Changing a minibinder against a hemerythrin-like protein

This site posed a problem of mixed chemistry. Its greasy side chains lay among serines, an asparagine, charged groups and exposed loop backbone, so a binder had to cover nonpolar surface without leaving polar groups buried and unpaired. The target was a hemerythrin-like metal-binding protein from Ruminiclostridium, possibly a single domain of it, and the binder was a helical minibinder of 82 residues.

Target sequence: MAAIQWRDSYMIGIKEIDDQHKQLFDAVDKLFAACSQGKGKEEVGNTLKFLEEYTKVHFTDEQQLHIKFNYPERLNHRNVHDNFLKNFEKLKQEFDEKGAGVLFVSTVNKLFVDWLIKHIGSMDKAFATYVKEQQK

Starting binder: DEDDRIRNLAAIARENPELAAGFVREEIRRIRRSRDRRFREERGRRLARVLLYFRRYNRRLARRLVREAGGLVPEALRRILQ

Predicted starting complex, target first:
């Protein structure tokens, strides 16, 4: 399996959220490309910052939908998002100290790509199922 | 922790060898530019471990990258990876 490859199986059935998930994968691809191509620390850092900012927007949008649909698990889902952002901050600190070495790119893949795939397939799909059941 | 991170990087070599090679080549360049002896030794040892794991998934790529790394990888490991 490619490390950073969008797959249609990741779709949860909520168009706005699915589009944002695709954009997150695209942002990770751009970060990896910058690292692999030897872009400078400033350019890689800007790409990392964009990924963080878009992730925060995405989490906010999801959480607003959870509120809109009165999703019972919204607080647990938010806690999972908050924990991810704490781990992302640690990743940023590692980058600031050590740059884009091989351990940094490995951590981006594990922390972001692997986590995001699991999160989409579990918690985000559970929300999508709940929304469908509300519409019956 | 570090072993798990290295294994995760090596799995990328199976699925996207060119991307993985790019990461390794940038690490080689970074090590060669550094005048900090501890940095070079630590990163060189880590690079050797990365290439051992890469061999599991893409032997040709690992062998090519070992040649590119040259003296950054201990001679014993270069012989194993050839």
């Amino acid at each position: 399996m490619a490390a950073i490859q969008w797959r249609d199986s990741y779709m949860i059935g909520i168009k706005e959220i699915d589009d944002q998930h695709k954009q997150l994968f695209d942002a990770v691809d751009k970060l990896f490309a910058a690292c692999s191509q030897g872009k400078g620390k400033e350019e890689v850092g800007n790409t990392l910052k964009f990924l963080e900012e878009y992730t925060k927007v995405h989490f906010t949008d999801e959480q607003q939908l959870h509120i809109k649909f009165n999703y019972p698990e919204r607080l647990n889902h938010r806690n999972v998002h908050d924990n991810f952002l704490k781990n992302f901050e640690k990743l940023k600190q590692e980058f600031d100290e050590k740059g884009a070495g091989v351990l940094f790119v490995s951590t981006v893949n594990k922390l972001f790509v692997d986590w995001l795939i699991k999160h989409i397939g579990s918690m985000d799909k559970a929300f999508a199922t709940y929304v469908k059941e509300q519409q019956k | 922790d570090e072993d798990d991170r290295i294994r995760n990087l090596a799995a990328i070599a199976r699925e996207n060898p060119e991307l993985a090679a790019g990461f390794v080549r940038e690490e080689i360049r970074r090590i060669r530019r550094s005048r900090d002896r501890r940095f070079r030794e630590e990163r060189g040892r880590r690079l050797a471990r990365v290439l051992l794991y890469f061999r599991r998934y893409n032997r040709r790529l690992a062998r090519r990258l070992v040649r590119e790394a040259g003296g950054l990888v201990p001679e014993a490991l270069r012989r194993i990876l050839q």

The structures and binding outcomes here were all predictions, with no experimental measurement behind them. A script chose the changes, always in the binder, and each mutant was compared with the parent, meaning the best design up to that point.

1. As a result of Glu26Asp + Glu27Asp, some predicted affinity was lost. In the binder's second helix, Glu26 had rested against the target's Gly38, and Glu27 against its Val102. Aspartate keeps the charge but is one carbon shorter, which may have spoiled that packing. The mutant could not be placed reliably, and neither change could be blamed alone.

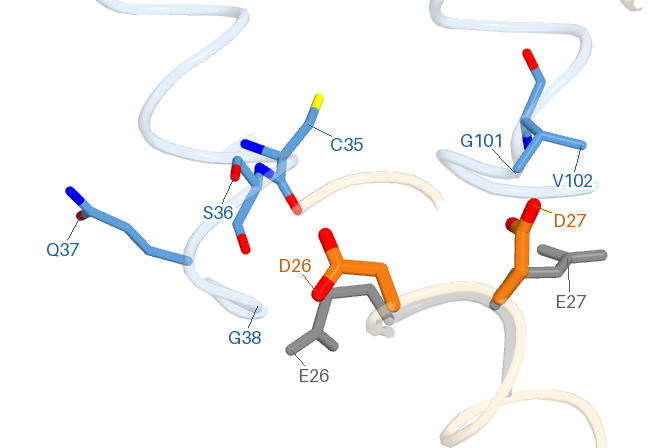
Glu26Asp + Glu27Asp laid onto the parent's pose near target Gly38 and Val102, with old side chains gray, new ones orange and target residues blue. Each close-up shows one of several predicted models, with close polar atoms joined by dashes; a bond that most other predictions lack is treated as absent in the text.

2. What Ile12Ala did to predicted binding was weaken it. Ile12, in the first helix, had packed against the target's Asn109. A methyl group probably covered too little of that surface, although no dependable pose emerged to confirm this.

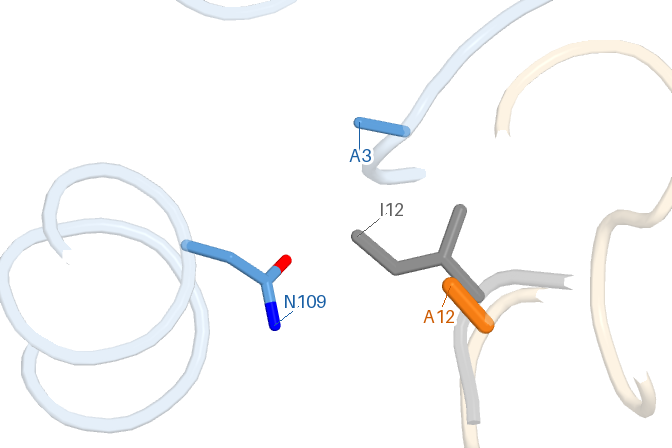
Ile12Ala beside target Ala3 and Asn109.

3. Binding under Arg5Tyr was predicted to be impaired. From the first helix, Arg5 had formed a salt bridge with the target's Glu94, packed on its Leu103 and hydrogen-bonded to its Leu103, Ser106 and Thr107. A rigid, neutral ring could not replace the salt bridge and may have fitted poorly, but the mutant's placement was uncertain.

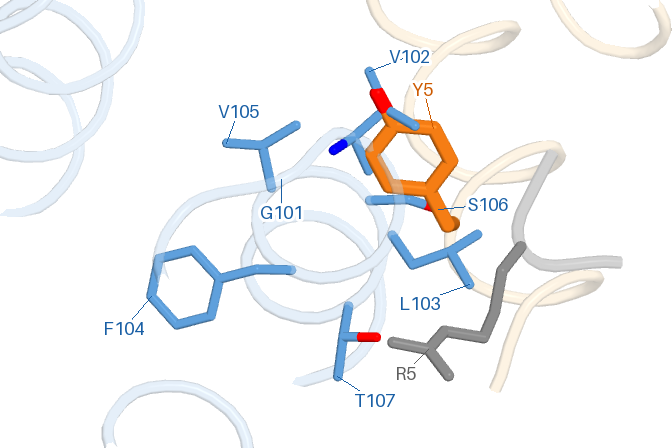
Arg5Tyr laid onto the parent's pose near target Leu103, Ser106 and Thr107.

4. The Arg30Tyr + Arg46Tyr mutant came next, and its computed binding was weaker than the parent's. Arg30 had hydrogen-bonded to the backbone of the target's Ala100, while Arg46, in the third helix, had lain on target Val102 and Leu103. Tyrosines may have lacked the flexibility for these roles. Without a trustworthy pose or separate mutants, the cause stayed open.

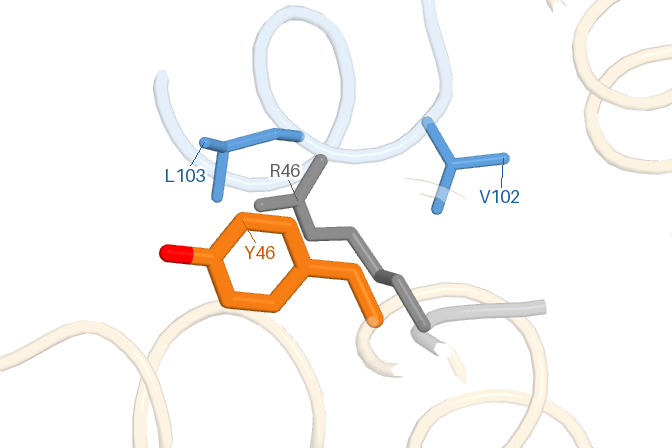
Arg46Tyr beside target Val102 and Leu103.

5. Upon Glu26Ala, the complex was predicted to form more readily. Glutamate had packed on the target's Gly38, whereas alanine only grazed its Cys35, Ser36 and Gly38. Since no firm contact was added, the benefit may have come from removing a poorly partnered charge, or from alanine's preference for helices. This mutant became the parent.

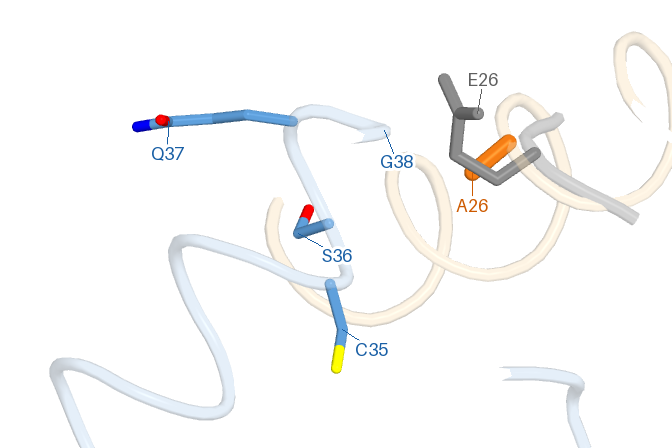
Glu26Ala beside target Cys35, Ser36 and Gly38.

6. With the new parent as the baseline, Arg5Tyr lowered predicted affinity sharply. Arginine's bonds to the target's Glu94, Leu103, Ser106 and Thr107 again gave way to a complex that could not be modelled with confidence. Tyrosine had now fared badly in two backgrounds, suggesting that the ring itself was unsuitable.

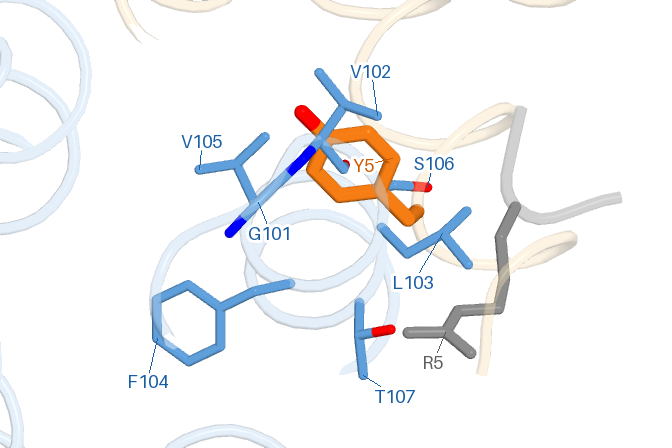
Arg5Tyr laid onto the parent's pose along target residues Gly101 to Thr107.

7. As a result of Arg5Ala + Arg46Ile, predicted affinity was gained. Ala5 gave up arginine's polar network and simply packed on the target's Ser106, while Ile46 kept target Leu103 but released Val102. The binder's Leu9 shifted from target Val102 to Ser106 and Asn109, its Leu19 gained packing on target Ser36, and its Ile12 drew away from target Asn109. Smaller nonpolar side chains may have let the helices settle better, though neither change was isolated. Both were carried forward.

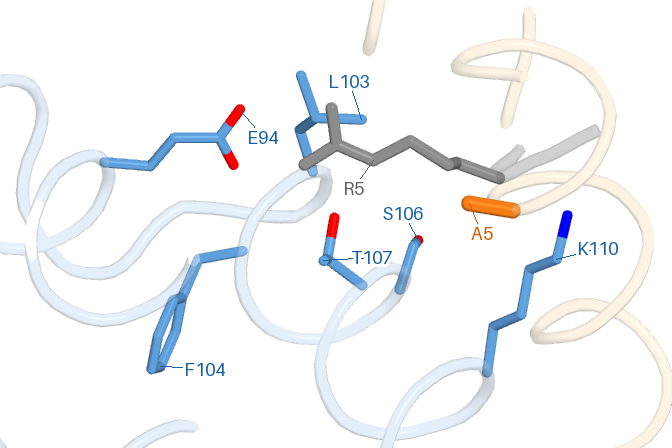
Arg5Ala near target Glu94, Leu103, Ser106 and Thr107.

8. What Ile12Arg did to computed binding was weaken it. Isoleucine had only brushed the target's Asn109. Arginine packed against and hydrogen-bonded to that residue and reached the backbone of target Ala3, while the binder's Asn8 gained a bond to target Asp114. These added contacts did not explain the loss; immobilizing a long charged side chain may have cost more than they returned.

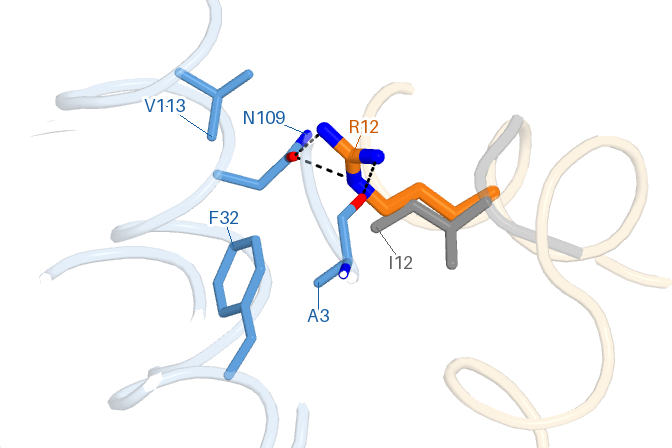
Ile12Arg near target Ala3, Phe32 and Asn109.

9. Binding under Gly22Ala + Phe23Leu was predicted to be severely impaired. In the second helix, Ala22 pressed on the target's Ser36, which glycine had scarcely met. Leu23 kept target Cys35, Ser36 and Val105 but lost Phe32, and the binder's Asp4 lost its salt bridge to target Lys110. Either crowding at position 22 or the missing aromatic ring could have been responsible.

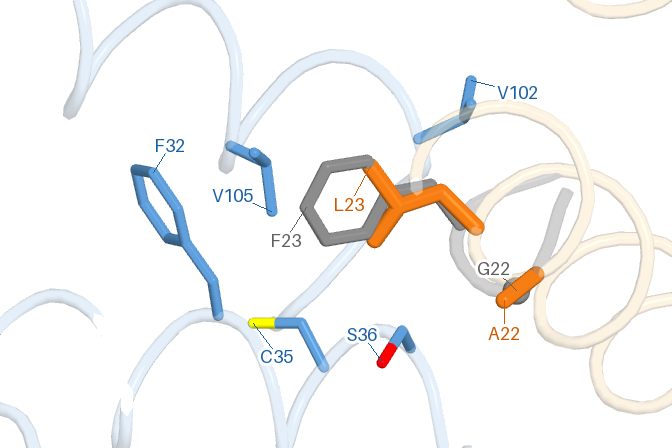
Gly22Ala + Phe23Leu beside target Phe32, Cys35, Ser36 and Val105.

10. Phe23Ile was assessed next, and its predicted binding was far weaker than the parent's. Isoleucine touched the target's Ser36, Val102 and Val105 but no longer reached Phe32 or Cys35, and the binder's Leu9 lost target Asn109. This single change suggested that hydrophobicity was not enough, and that the patch needed the reach and flat shape of a phenyl ring.

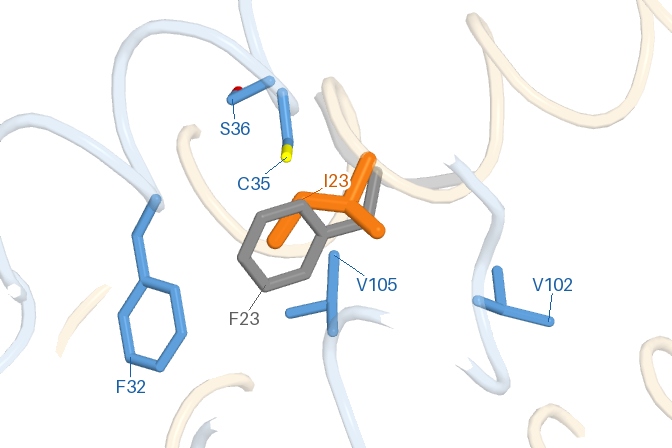
Phe23Ile among target Phe32, Cys35, Val102 and Val105.

11. Upon Gly22Glu, the modelled complex formed much less readily. Glycine had sat just within reach of the target's Cys35 and Ser36, and the mutant gave no convincing pose. A large charged group probably had neither room nor a partner where the helices came so close.

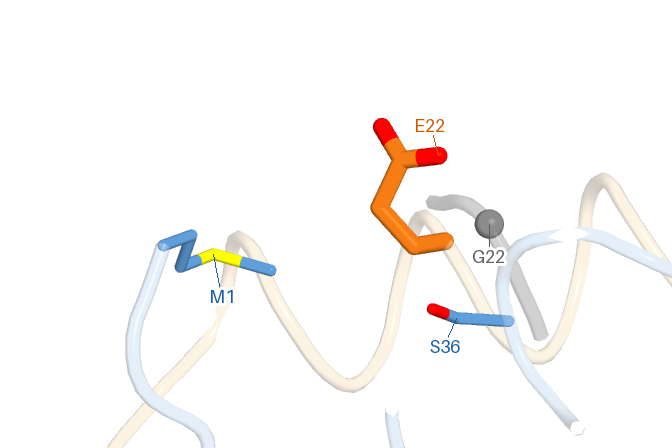
Gly22Glu near target Met1 and Ser36.

12. Relative to the parent, Glu27Asp lowered predicted affinity. Aspartate kept glutamate's contact with the target's Val102 and added Gly101. The binder's Arg43 gained a backbone bond to target Ala100, but its Leu9 lost target Asn109. The contacts gave no clear explanation, although aspartate's poorer fit in helices would agree with the first mutant too.

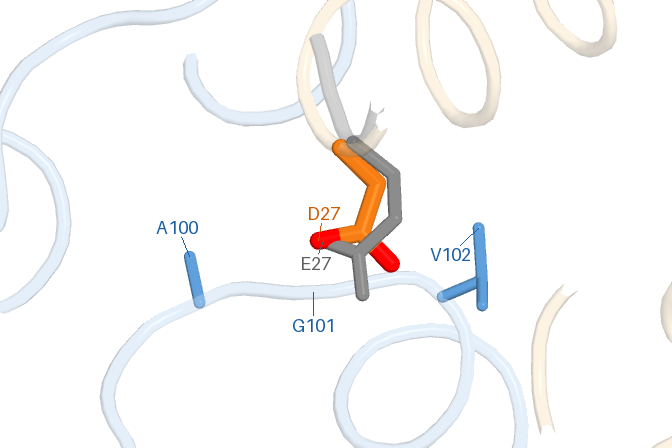
Glu27Asp beside target Ala100, Gly101 and Val102.

13. As a result of Ala5Gln, some predicted affinity was lost. In place of alanine's packing on the target's Ser106, glutamine restored arginine-like contacts with its Leu103, Ser106 and Thr107. However, the binder's Leu9 slid from target Val105 and Ser106 back to Val102, and its Asp4 lost the salt bridge to target Lys110. A longer side chain here seemed to disturb the seating of the first helix.

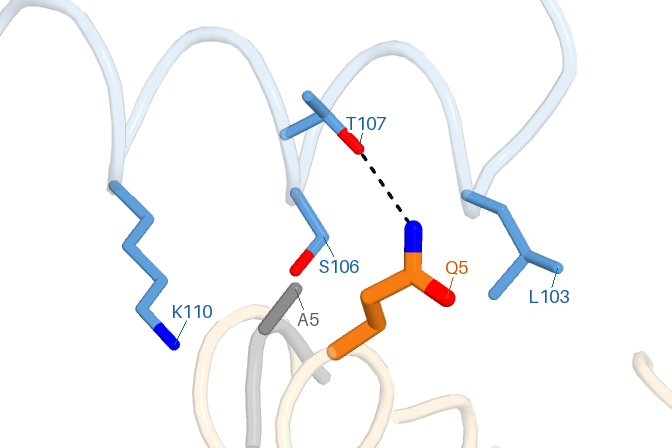
Ala5Gln near target Leu103, Ser106, Thr107 and Lys110.

14. What Asn8Ser did to predicted binding was strengthen it. In this parent, Asn8 had only skimmed the target's Asn109, Lys110 and Asp114. Serine hydrogen-bonded to target Asn109, with backbone also taking part, and packed on Lys110. Its short side chain apparently placed a hydroxyl well while allowing a close approach. The mutant became the parent.

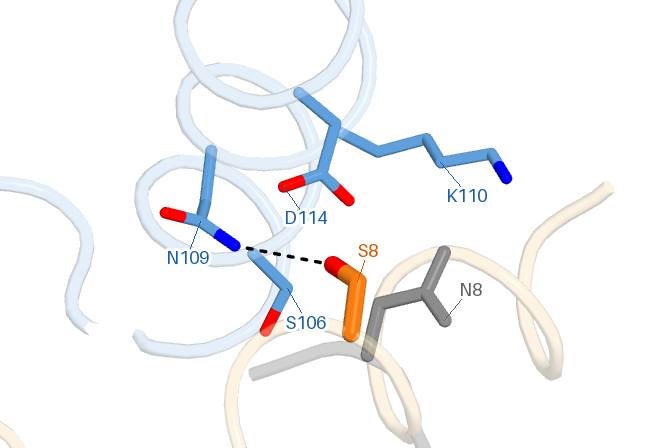
Asn8Ser near target Asn109, Lys110 and Asp114.

15. Binding under Ile12Arg + Leu77Tyr was predicted to be impaired. Ile12 had made no lasting contact, whereas arginine packed on the target's Ile4 and Asn109 and hydrogen-bonded to the latter. The binder's Ser8 traded packing on target Lys110 for a bond to Asp114, and its Glu15 lost packing on target Ala2. Position 77, in the fifth helix, had no stable target contact before or after. The result echoed Ile12Arg alone, but an effect of tyrosine on the fold could not be excluded.

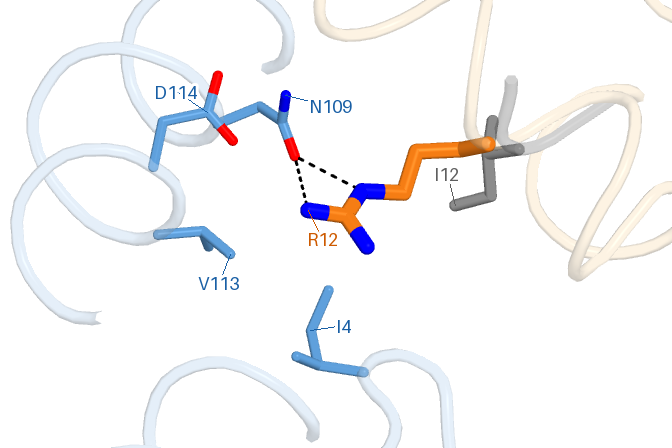
Ile12Arg near target Ile4, Asn109 and Asp114.

16. For the Ile6Tyr + Phe23Thr mutant, computed binding was far weaker than the parent's. Tyr6 packed on the target's Leu103, which isoleucine had only grazed. Thr23 touched target Val102 and Val105 but abandoned Phe32, Cys35 and Ser36, while the binder's Leu9 lost target Val105 and Asn109. Given Phe23Ile, the missing ring was the likelier cause, though the pair was not separated.

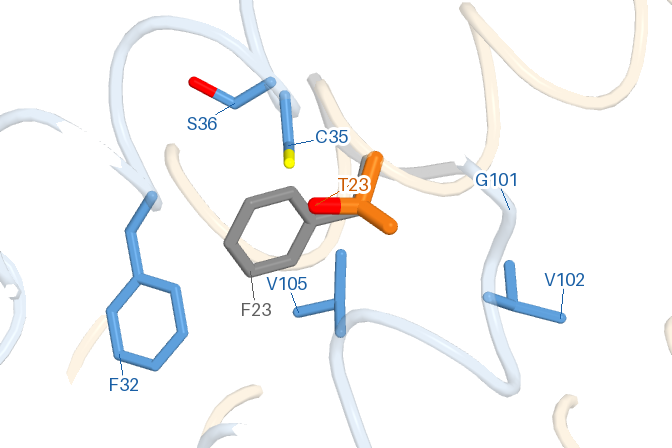
Phe23Thr among target Phe32, Cys35, Val102 and Val105.

17. Upon Phe23Tyr, the complex was predicted to form far less readily. Tyrosine kept phenylalanine's contacts with the target's Phe32, Cys35, Ser36 and Val105. Nearby, however, the binder's Leu19 moved from target Phe32 to Ala3, and its Glu15 lost packing on target Ala2. The added hydroxyl may have crowded a snug, largely nonpolar patch or been buried without a partner.

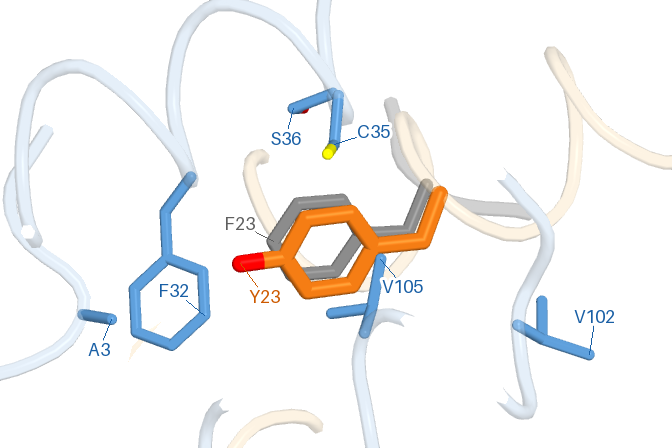
Phe23Tyr near target Ala3, Phe32, Cys35 and Val105.

18. With the parent as the baseline, Glu2Lys + Ser8Leu greatly lowered predicted affinity. Glu2 had packed on the target's Leu103, and Ser8 had engaged its Asn109 and Lys110. Leucine replaced the hydroxyl with bulk, while lysine reversed a charge at the start of the first helix. Either could have mattered, and the mutant's position on the target was unresolved.

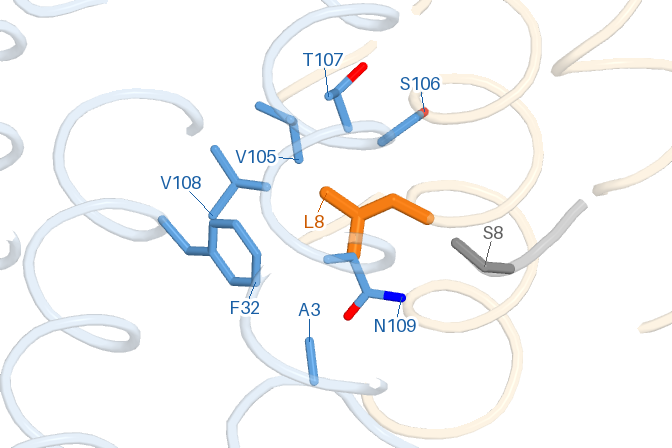
Ser8Leu laid onto the parent's pose near target Val105, Ser106 and Asn109.

The best design was mutant 14, carrying Arg5Ala + Asn8Ser + Glu26Ala + Arg46Ile. Its predicted binding was far better than that of the starting binder, and its interface was modelled with confidence.

Final binder: DEDDAIRSLAAIARENPELAAGFVRAEIRRIRRSRDRRFREERGRILARVLLYFRRYNRRLARRLVREAGGLVPEALRRILQ

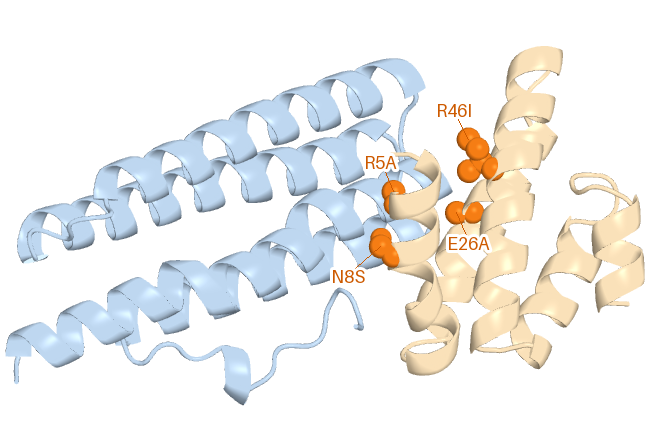
The whole final complex, with the target pale blue, the binder pale orange and the side chains that differ from the start as orange spheres.

The predictions favored an interface built around the binder's Phe23, whose plain aromatic ring covered the target's Phe32, Cys35, Ser36 and Val105. The binder's Leu19 and Leu9 extended that packing toward target Ile4 and Asn109, and its Ile46 and Val50 covered target Leu103 and Val102, although these supporting residues were not tested individually. At the rim, the binder's Glu15, Arg30 and Arg43 hydrogen-bonded to the backbone of target Ala2, Ala100 and Lys98, respectively.

Around this core, the predictions favored small binder side chains: alanine at 5, serine at 8 for bonding to target Asn109, glycine at 22 and alanine at 26. They also favored keeping isoleucine at 12 and glutamate at 27. They argued against swapping Phe23 for an aliphatic or hydroxyl-bearing residue, and against tyrosine or glutamine at 5, alanine or arginine at 12, glutamate at 22 and aspartate at 27. In these models, close fit generally counted for more than extra hydrogen bonds from long side chains.